Engineer: How does a nanobody grip a surface that mixes acidic side chains with exposed aromatic ones? That is the problem at this site on EthD, the ethyl tert-butyl ether degradation protein from Alphaproteobacteria.

The target sequence is: MPMPRFKMLVFSEPFEGREEDFNTWYTGRHLDDICALPGFSGAQRFKLHSVSMGKTLNKYLAIYDLEHDDPDWVVENMFAHRDTAAMPIDPAFNLDATTVMVYEELTPPVTAKS

The starting nanobody is: QVQLVESGGGLVQPGGSLRLSCAASGSISELSLMGWYRQAPGEQRESVASMTGDGQIIYADSVKGRFTISRDNAKNTVALQMNSLKPEDTAVYYCHALRKVNRQYQFYWGQGTQVTVSS

Predicted complex (target, then binder):
């Protein structure tokens, strides 16, 4: 039986003046640190390109693939490891400006035909 | 809103013990993870001990065997028993908690309590 699949979306931004440190830490280790934990199967980072409609969004987005029948446990376990030696958090990371959401996959991926 | 209030910090000699307590109040349904961080001057903060809603416990390696986290879910309190204290345990200790509301995760922090281990 395939496990349920989810995406964890992390919208975030650095403190003012700390963008380089933020990106160096995030890309250099943070995605790998999270993906070493049970229930995560991949991750990718994105930078805001444009906003067509809506309110202000965070400048950065990380999308993590989750495969687990209890995604709330996966996320809680991740937060329990935060700021340990296994998952240091750079001081440039502005936690107060961060939103973490989990979406259940509703469909398989659809690809464009060539 | 959730408020976290720490107590129990103070000055103690090396080898001594202290017990920290943290009480959560406000909109406390849906609290899950609770625990303790610390930060010494000039150092990055670190997670000291955490307990998930289902009772899983994670300790920093430097405190394992000396510190014990406990939690009273009926009172929404978390405590940290600190034994065999060392000068390197000197720090401000912060209570923290995680709440999930409307598919969003929210973190709450206390104001901190000073622990000083010195002869």

Analyst: The site is a helical stretch of the target, including Asp72, Trp73, Glu76, Phe79 and Ala80, followed by a loop carrying Arg82 and Asp83. Numbering is sequential along each chain, not an antibody scheme. All structures and binding effects here are computed, not measured, and may be mistaken.

Engineer: Does L33F/T52S/R103Y reduce binding to the target?

Analyst: Yes, it is predicted to. In the binder's CDR1, Phe33 keeps leucine's contact with target Ala80 but loses Phe79 and the backbone hydrogen bond to Glu76. In CDR2, Ser52 gives up threonine's contact with Glu76, while CDR3's Tyr103 only grazes the target. The looser hold on Glu76 may explain the drop.

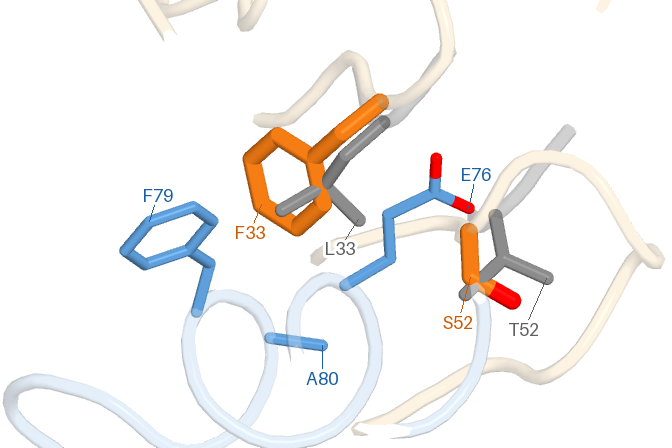
L33F and T52S near target Glu76, Phe79 and Ala80, with old side chains gray, new ones orange and target residues blue. Here and below, any dashes link polar atoms that lie close in one sampled model; a bond that most other predictions lack is treated as absent in the text.

Engineer: Is binding enhanced by T52L/Q104R?

Analyst: Yes, the prediction is enhanced binding, and this becomes the working design. Binder Thr52 touches only Glu76, whereas leucine also reaches the target's Trp73 and Asn77. CDR3's Arg104 makes no lasting contact, and the glutamine it replaces makes little. Leucine's broader nonpolar surface is the likelier cause, though the mutations aren't separated.

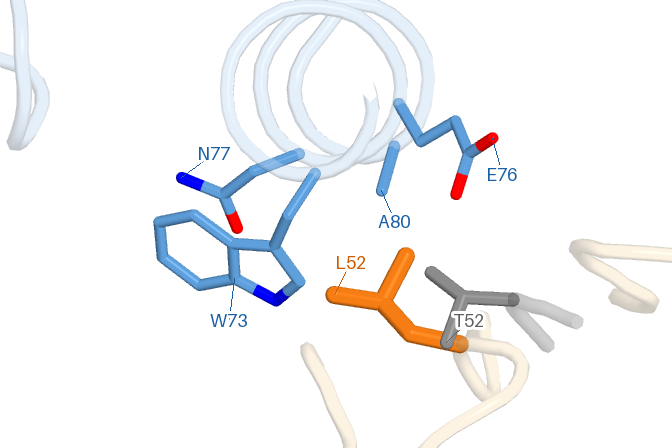
T52L beside target Trp73, Glu76, Asn77 and Ala80.

Engineer: What is the expected effect of L33R?

Analyst: It is expected to diminish binding sharply, and no reliable bound arrangement emerges. Binder Leu33 rests against target Ala80. Arginine probably fares badly because it brings a charge to that nonpolar spot.

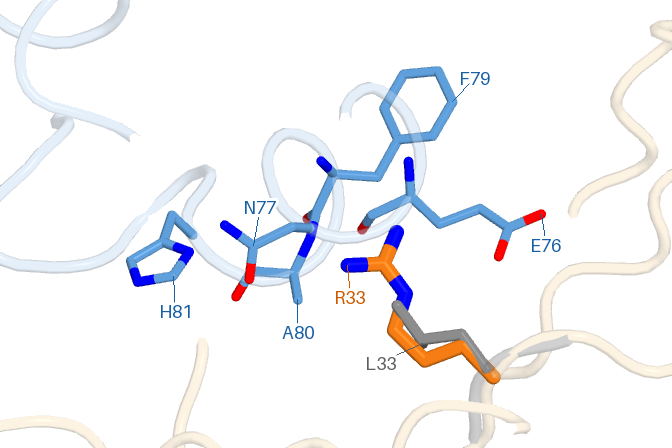
L33R laid onto the earlier design's pose, near target Glu76, Phe79 and Ala80.

Engineer: Does S32P/L33I/L52P improve binding, or is it a liability?

Analyst: It's a predicted liability. In CDR1, Pro32 meets target Glu76 more fully than serine does, and Ile33 adds Phe79. But Pro52 abandons Trp73, Glu76 and Asn77, and the binder's Asp54 loses its hydrogen bond to Trp73. Losing that CDR2 grip plausibly outweighs the gains.

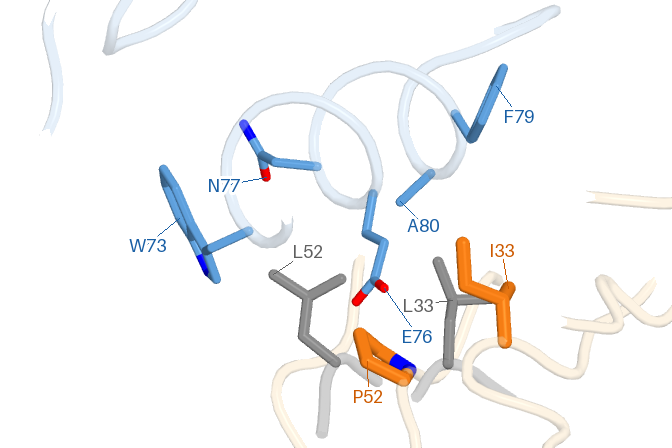
L33I and L52P with target Trp73, Glu76, Asn77, Phe79 and Ala80.

Engineer: Tell me whether S32R affects binding.

Analyst: It seems to: modelled binding improves, and the working design takes it on. Binder Ser32 only brushes Glu76, while arginine lies along it and forms salt bridges with both Asp72 and Glu76. This mutation comes alone, so it earns the credit, probably by pairing a long, positive side chain with the target's acids.

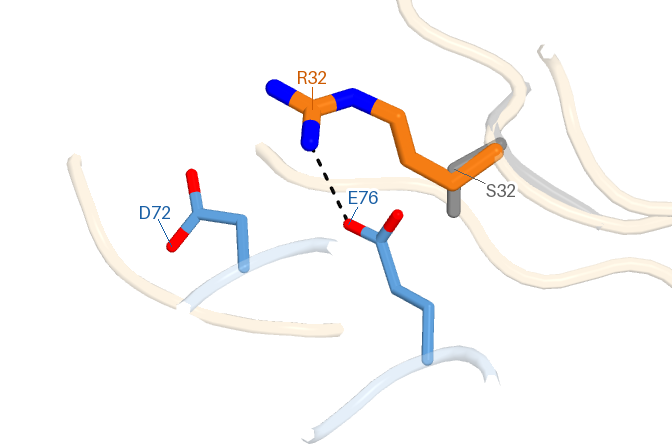
S32R with target Asp72 and Glu76.

Engineer: Can I order L98K/K100G/Y105T without worrying about losing binding?

Analyst: No, predicted binding drops steeply, and the binder sits differently. All three are in CDR3. Gly100 loses lysine's salt bridge to target Asp72, and Thr105 loses tyrosine's contacts with Val75, Glu76 and Phe79. Lys98 trades leucine's contact with Phe79 for a hydrogen bond to the Arg82 backbone, apparently poor compensation.

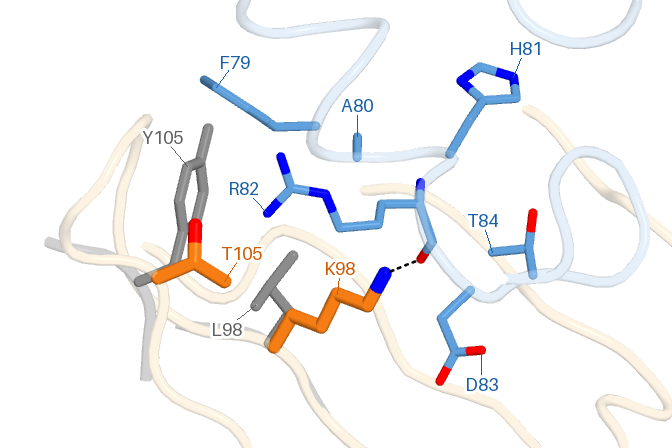
Y105T and L98K near target Phe79 and Arg82, with the old binder laid onto the new pose.

Engineer: Does L98K/K100F reduce binding?

Analyst: Yes, in the model it does, and the binder shifts. Lys98 hydrogen-bonds to the target backbone at Phe79, Ala80 and Arg82. Phe100 leans against Glu76 but cannot replace lysine's salt bridge to Asp72, and binder Arg32 loses its bridge there too. Leaving that acid without those partners may be the cost.

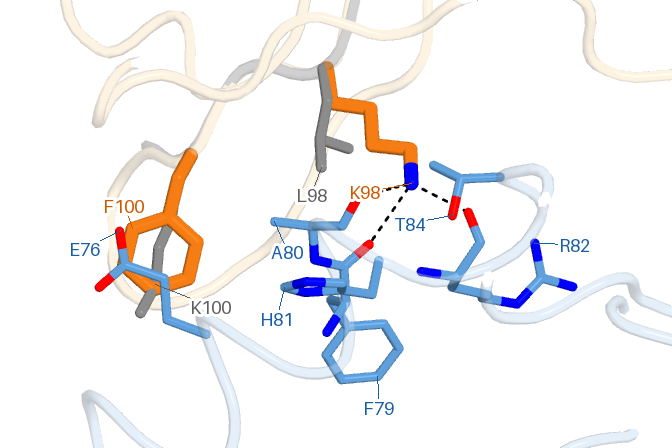
L98K and K100F near target Glu76, Phe79, Ala80 and Arg82, with the old binder laid onto the new pose.

Engineer: Is binding enhanced by L33F/F107L?

Analyst: No, it is predicted to be diminished. Binder Phe33 touches Phe79 as well as Ala80, but CDR3's Leu107 loses the original ring's contact with target Phe79 and only skims Arg82 and Leu95. Arg32's bridge to Asp72 also goes. Either mutation could be responsible.

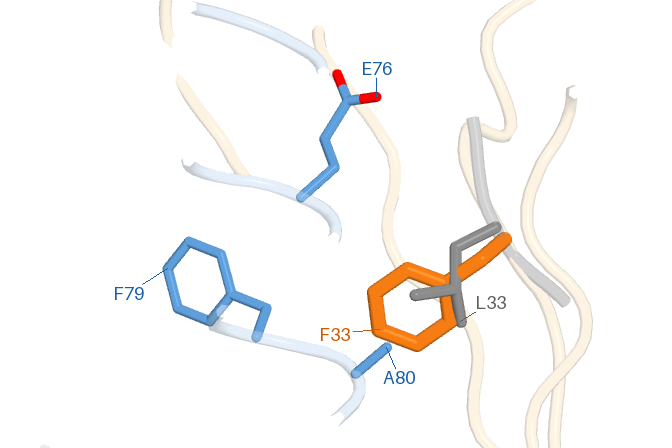
L33F beside target Glu76, Phe79 and Ala80.

Engineer: What should I expect from Q56I/V101I?

Analyst: Essentially no effect on predicted binding, so the working design stays. In CDR2, Ile56 settles against target Trp73, which glutamine hardly reaches, but with no evident benefit. Binder position 101, in CDR3, has no stable contact either way.

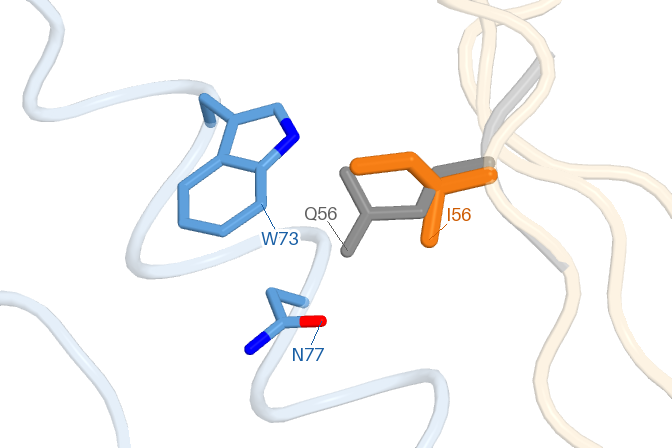
Q56I near target Trp73 and Asn77.

Engineer: Is L98N/Y105T an improvement or a liability?

Analyst: A severe liability by prediction, with no dependable docking to inspect. The binder's Leu98 and Tyr105 both cover target Phe79, and the tyrosine also engages Val75 and Glu76. Small polar replacements presumably leave too little against the helix.

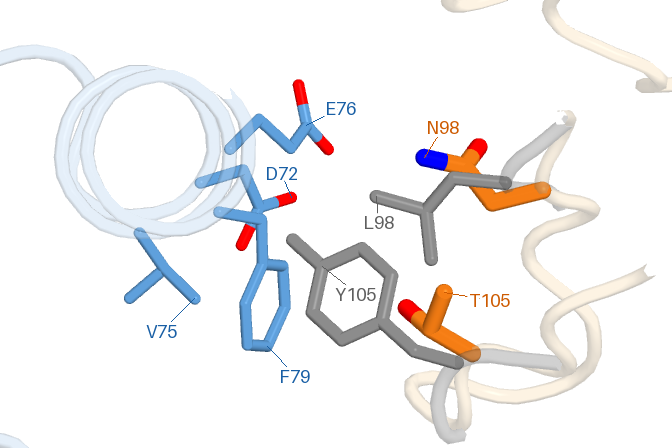
Y105T and L98N laid onto the earlier design's pose, near target Asp72, Val75, Glu76 and Phe79.

Engineer: Tell me whether G53K/Q56T/Y105R changes binding.

Analyst: It appears to: computed binding improves, and all three mutations enter the working design. Binder Arg105 gives up tyrosine's contact with Phe79, stays against Val75 and Glu76, and forms salt bridges with Asp72 and Glu76, although Arg32 releases Asp72. In CDR2, position 53 still has no steady partner and 56 remains marginal. That points to Arg105 matching the target's charge, without isolating it.

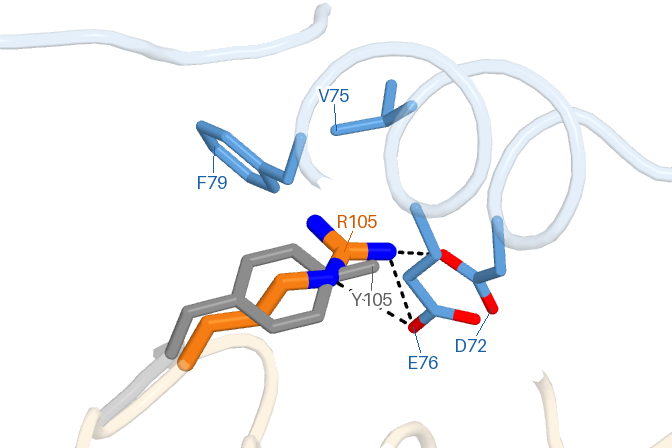
Y105R with target Asp72, Val75, Glu76 and Phe79.

Engineer: Can I order R32I/K100R/F107G and keep binding?

Analyst: No, binding is expected to fall sharply, and no trustworthy complex forms. Isoleucine cannot make binder Arg32's salt bridge to Glu76, and glycine removes the ring that meets target Phe79. Arg100 retains the charge facing Asp72, so it looks the mildest change, but its own effect is unknown.

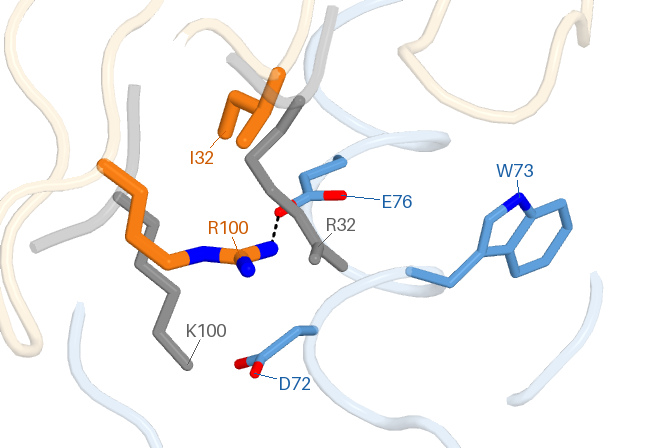
K100R and R32I near target Asp72, Trp73 and Glu76.

Engineer: Does I58D/R105Y reduce binding?

Analyst: Yes, the prediction is weaker binding. Binder Tyr105 regains Phe79 and hydrogen-bonds to Glu76, but forfeits arginine's salt bridges. In CDR2, Asp58 exchanges isoleucine's nonpolar contact with target Ala80 and His81 for a hydrogen bond to His81. This fits a preference for positive charge at 105, though Asp58 could account for the loss.

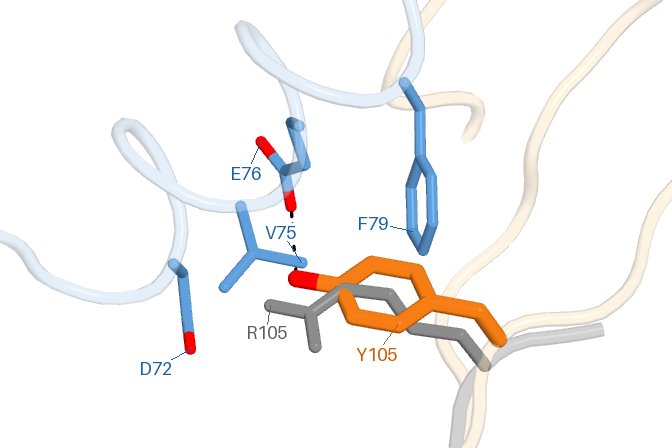
R105Y with target Asp72, Val75, Glu76 and Phe79.

Engineer: Is binding enhanced by L33Y?

Analyst: No, it is essentially unaltered in the model, and leucine stays. Tyr33 reaches target Glu76 and Phe79 besides Ala80, but binder Ser50 and Ile58 lose Ala80, and Leu52 loses Glu76. The gains and losses seem to cancel. A ring can evidently fit here, so bulk alone is a doubtful explanation for the Phe33 variants.

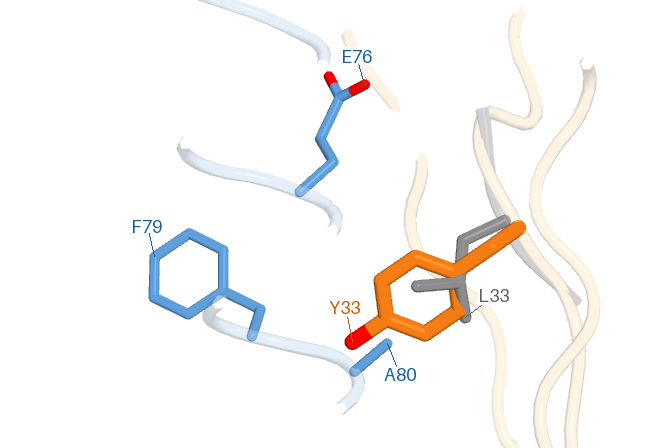
L33Y beside target Glu76, Phe79 and Ala80.

Engineer: What is the expected effect of L33W/F107I?

Analyst: Greatly diminished binding is expected, with no credible placement on the target. Tryptophan may exceed the room beside Ala80 that tyrosine fits into, or isoleucine may be a poor substitute for binder Phe107 against target Phe79. The pair can't distinguish these.

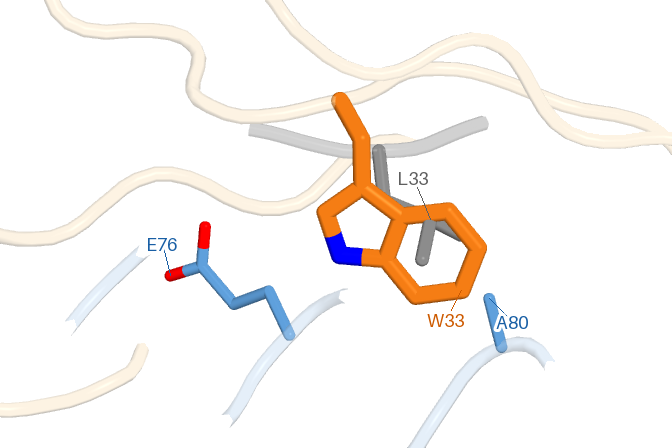
L33W near target Glu76 and Ala80.

Engineer: Does R32K/L52F/R105H help binding or hurt it?

Analyst: It is predicted to hurt badly. Binder Lys32 still touches Glu76 but forms no salt bridge. His105, likely uncharged, hydrogen-bonds to Glu76 and meets Phe79 without bridging either target acid. Phe52 adds Ala80 to leucine's contacts, while binder Leu33 loses Ala80 and framework Tyr37 loses Asp83. The missing salt bridges are a plausible cause, as is crowding at 52.

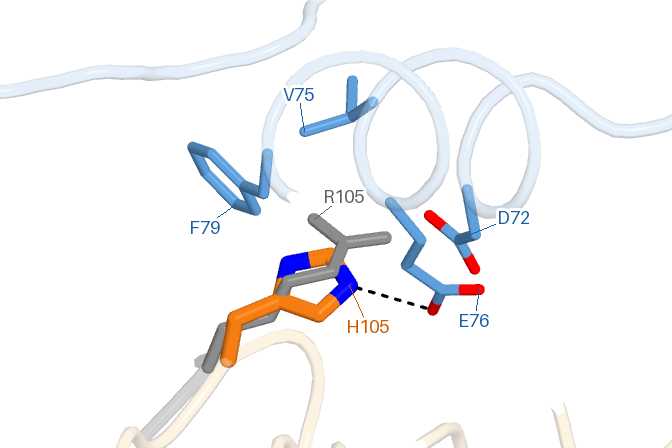
R105H with target Asp72, Val75, Glu76 and Phe79.

Engineer: Tell me whether L52K/I58V affects binding.

Analyst: It seems to: predicted binding weakens. Binder Lys52 keeps leucine's contacts, adds Ala80 and hydrogen-bonds to Asn77, and Val58 still meets Ala80 and His81. Framework Arg45 loses its salt bridge to target Asp83, but the local contacts don't explain the decline.

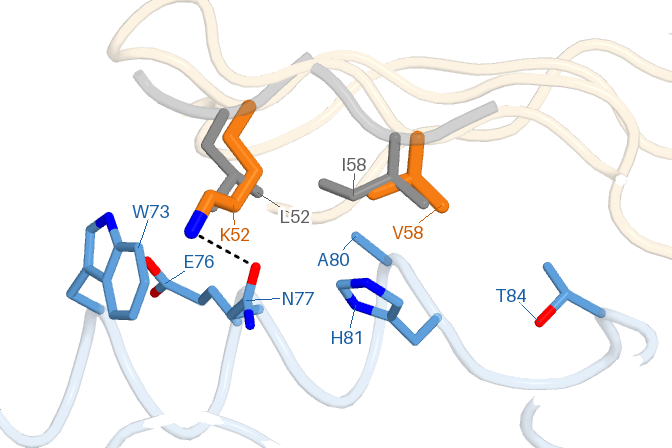
L52K and I58V with target Trp73, Glu76, Asn77, Ala80 and His81.

Engineer: Which design comes out best?

Analyst: The one carrying S32R/T52L/G53K/Q56T/Q104R/Y105R, which is predicted to bind far better than the start, with a confidently modelled interface.

Its sequence is: QVQLVESGGGLVQPGGSLRLSCAASGSISELRLMGWYRQAPGEQRESVASMLKDGTIIYADSVKGRFTISRDNAKNTVALQMNSLKPEDTAVYYCHALRKVNRRRQFYWGQGTQVTVSS

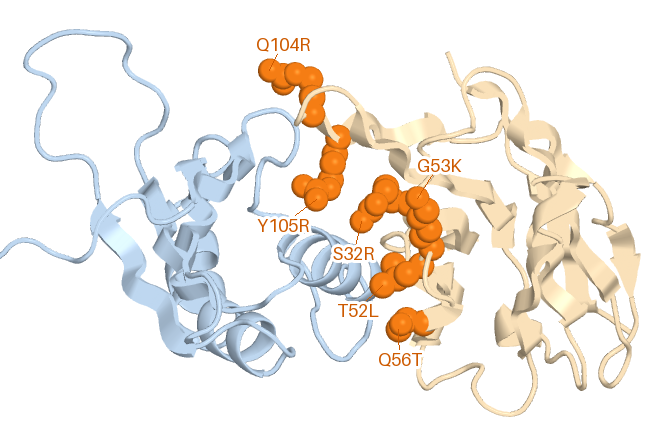
The final complex, with the target pale blue, the binder pale orange and side chains that differ from the start as orange spheres.

Engineer: So what does this target want from a binder?

Analyst: The predictions favor long, positive side chains facing the target's Asp72 and Glu76: binder Arg32, Lys100 and Arg105, with Arg32 the only gain shown in isolation. Beside them, they favor nonpolar cover from Leu52 against Trp73, Leu33 and Ile58 against Ala80, Phe107 against Phe79, and Leu98 along the helix. The unmutated framework residues Tyr37, Arg45 and Ser47 hold target Asp83.

Tyrosine is tolerated at binder position 33, but the predictions argue against arginine there. They also disfavor variants that remove the salt bridges, make 98 polar, shrink 105 to threonine, replace Phe107 or move away from Leu52, although those changes all come in combinations. Extra contacts alone are not enough: the favored designs put charge against the acids while keeping the neighboring nonpolar surface covered.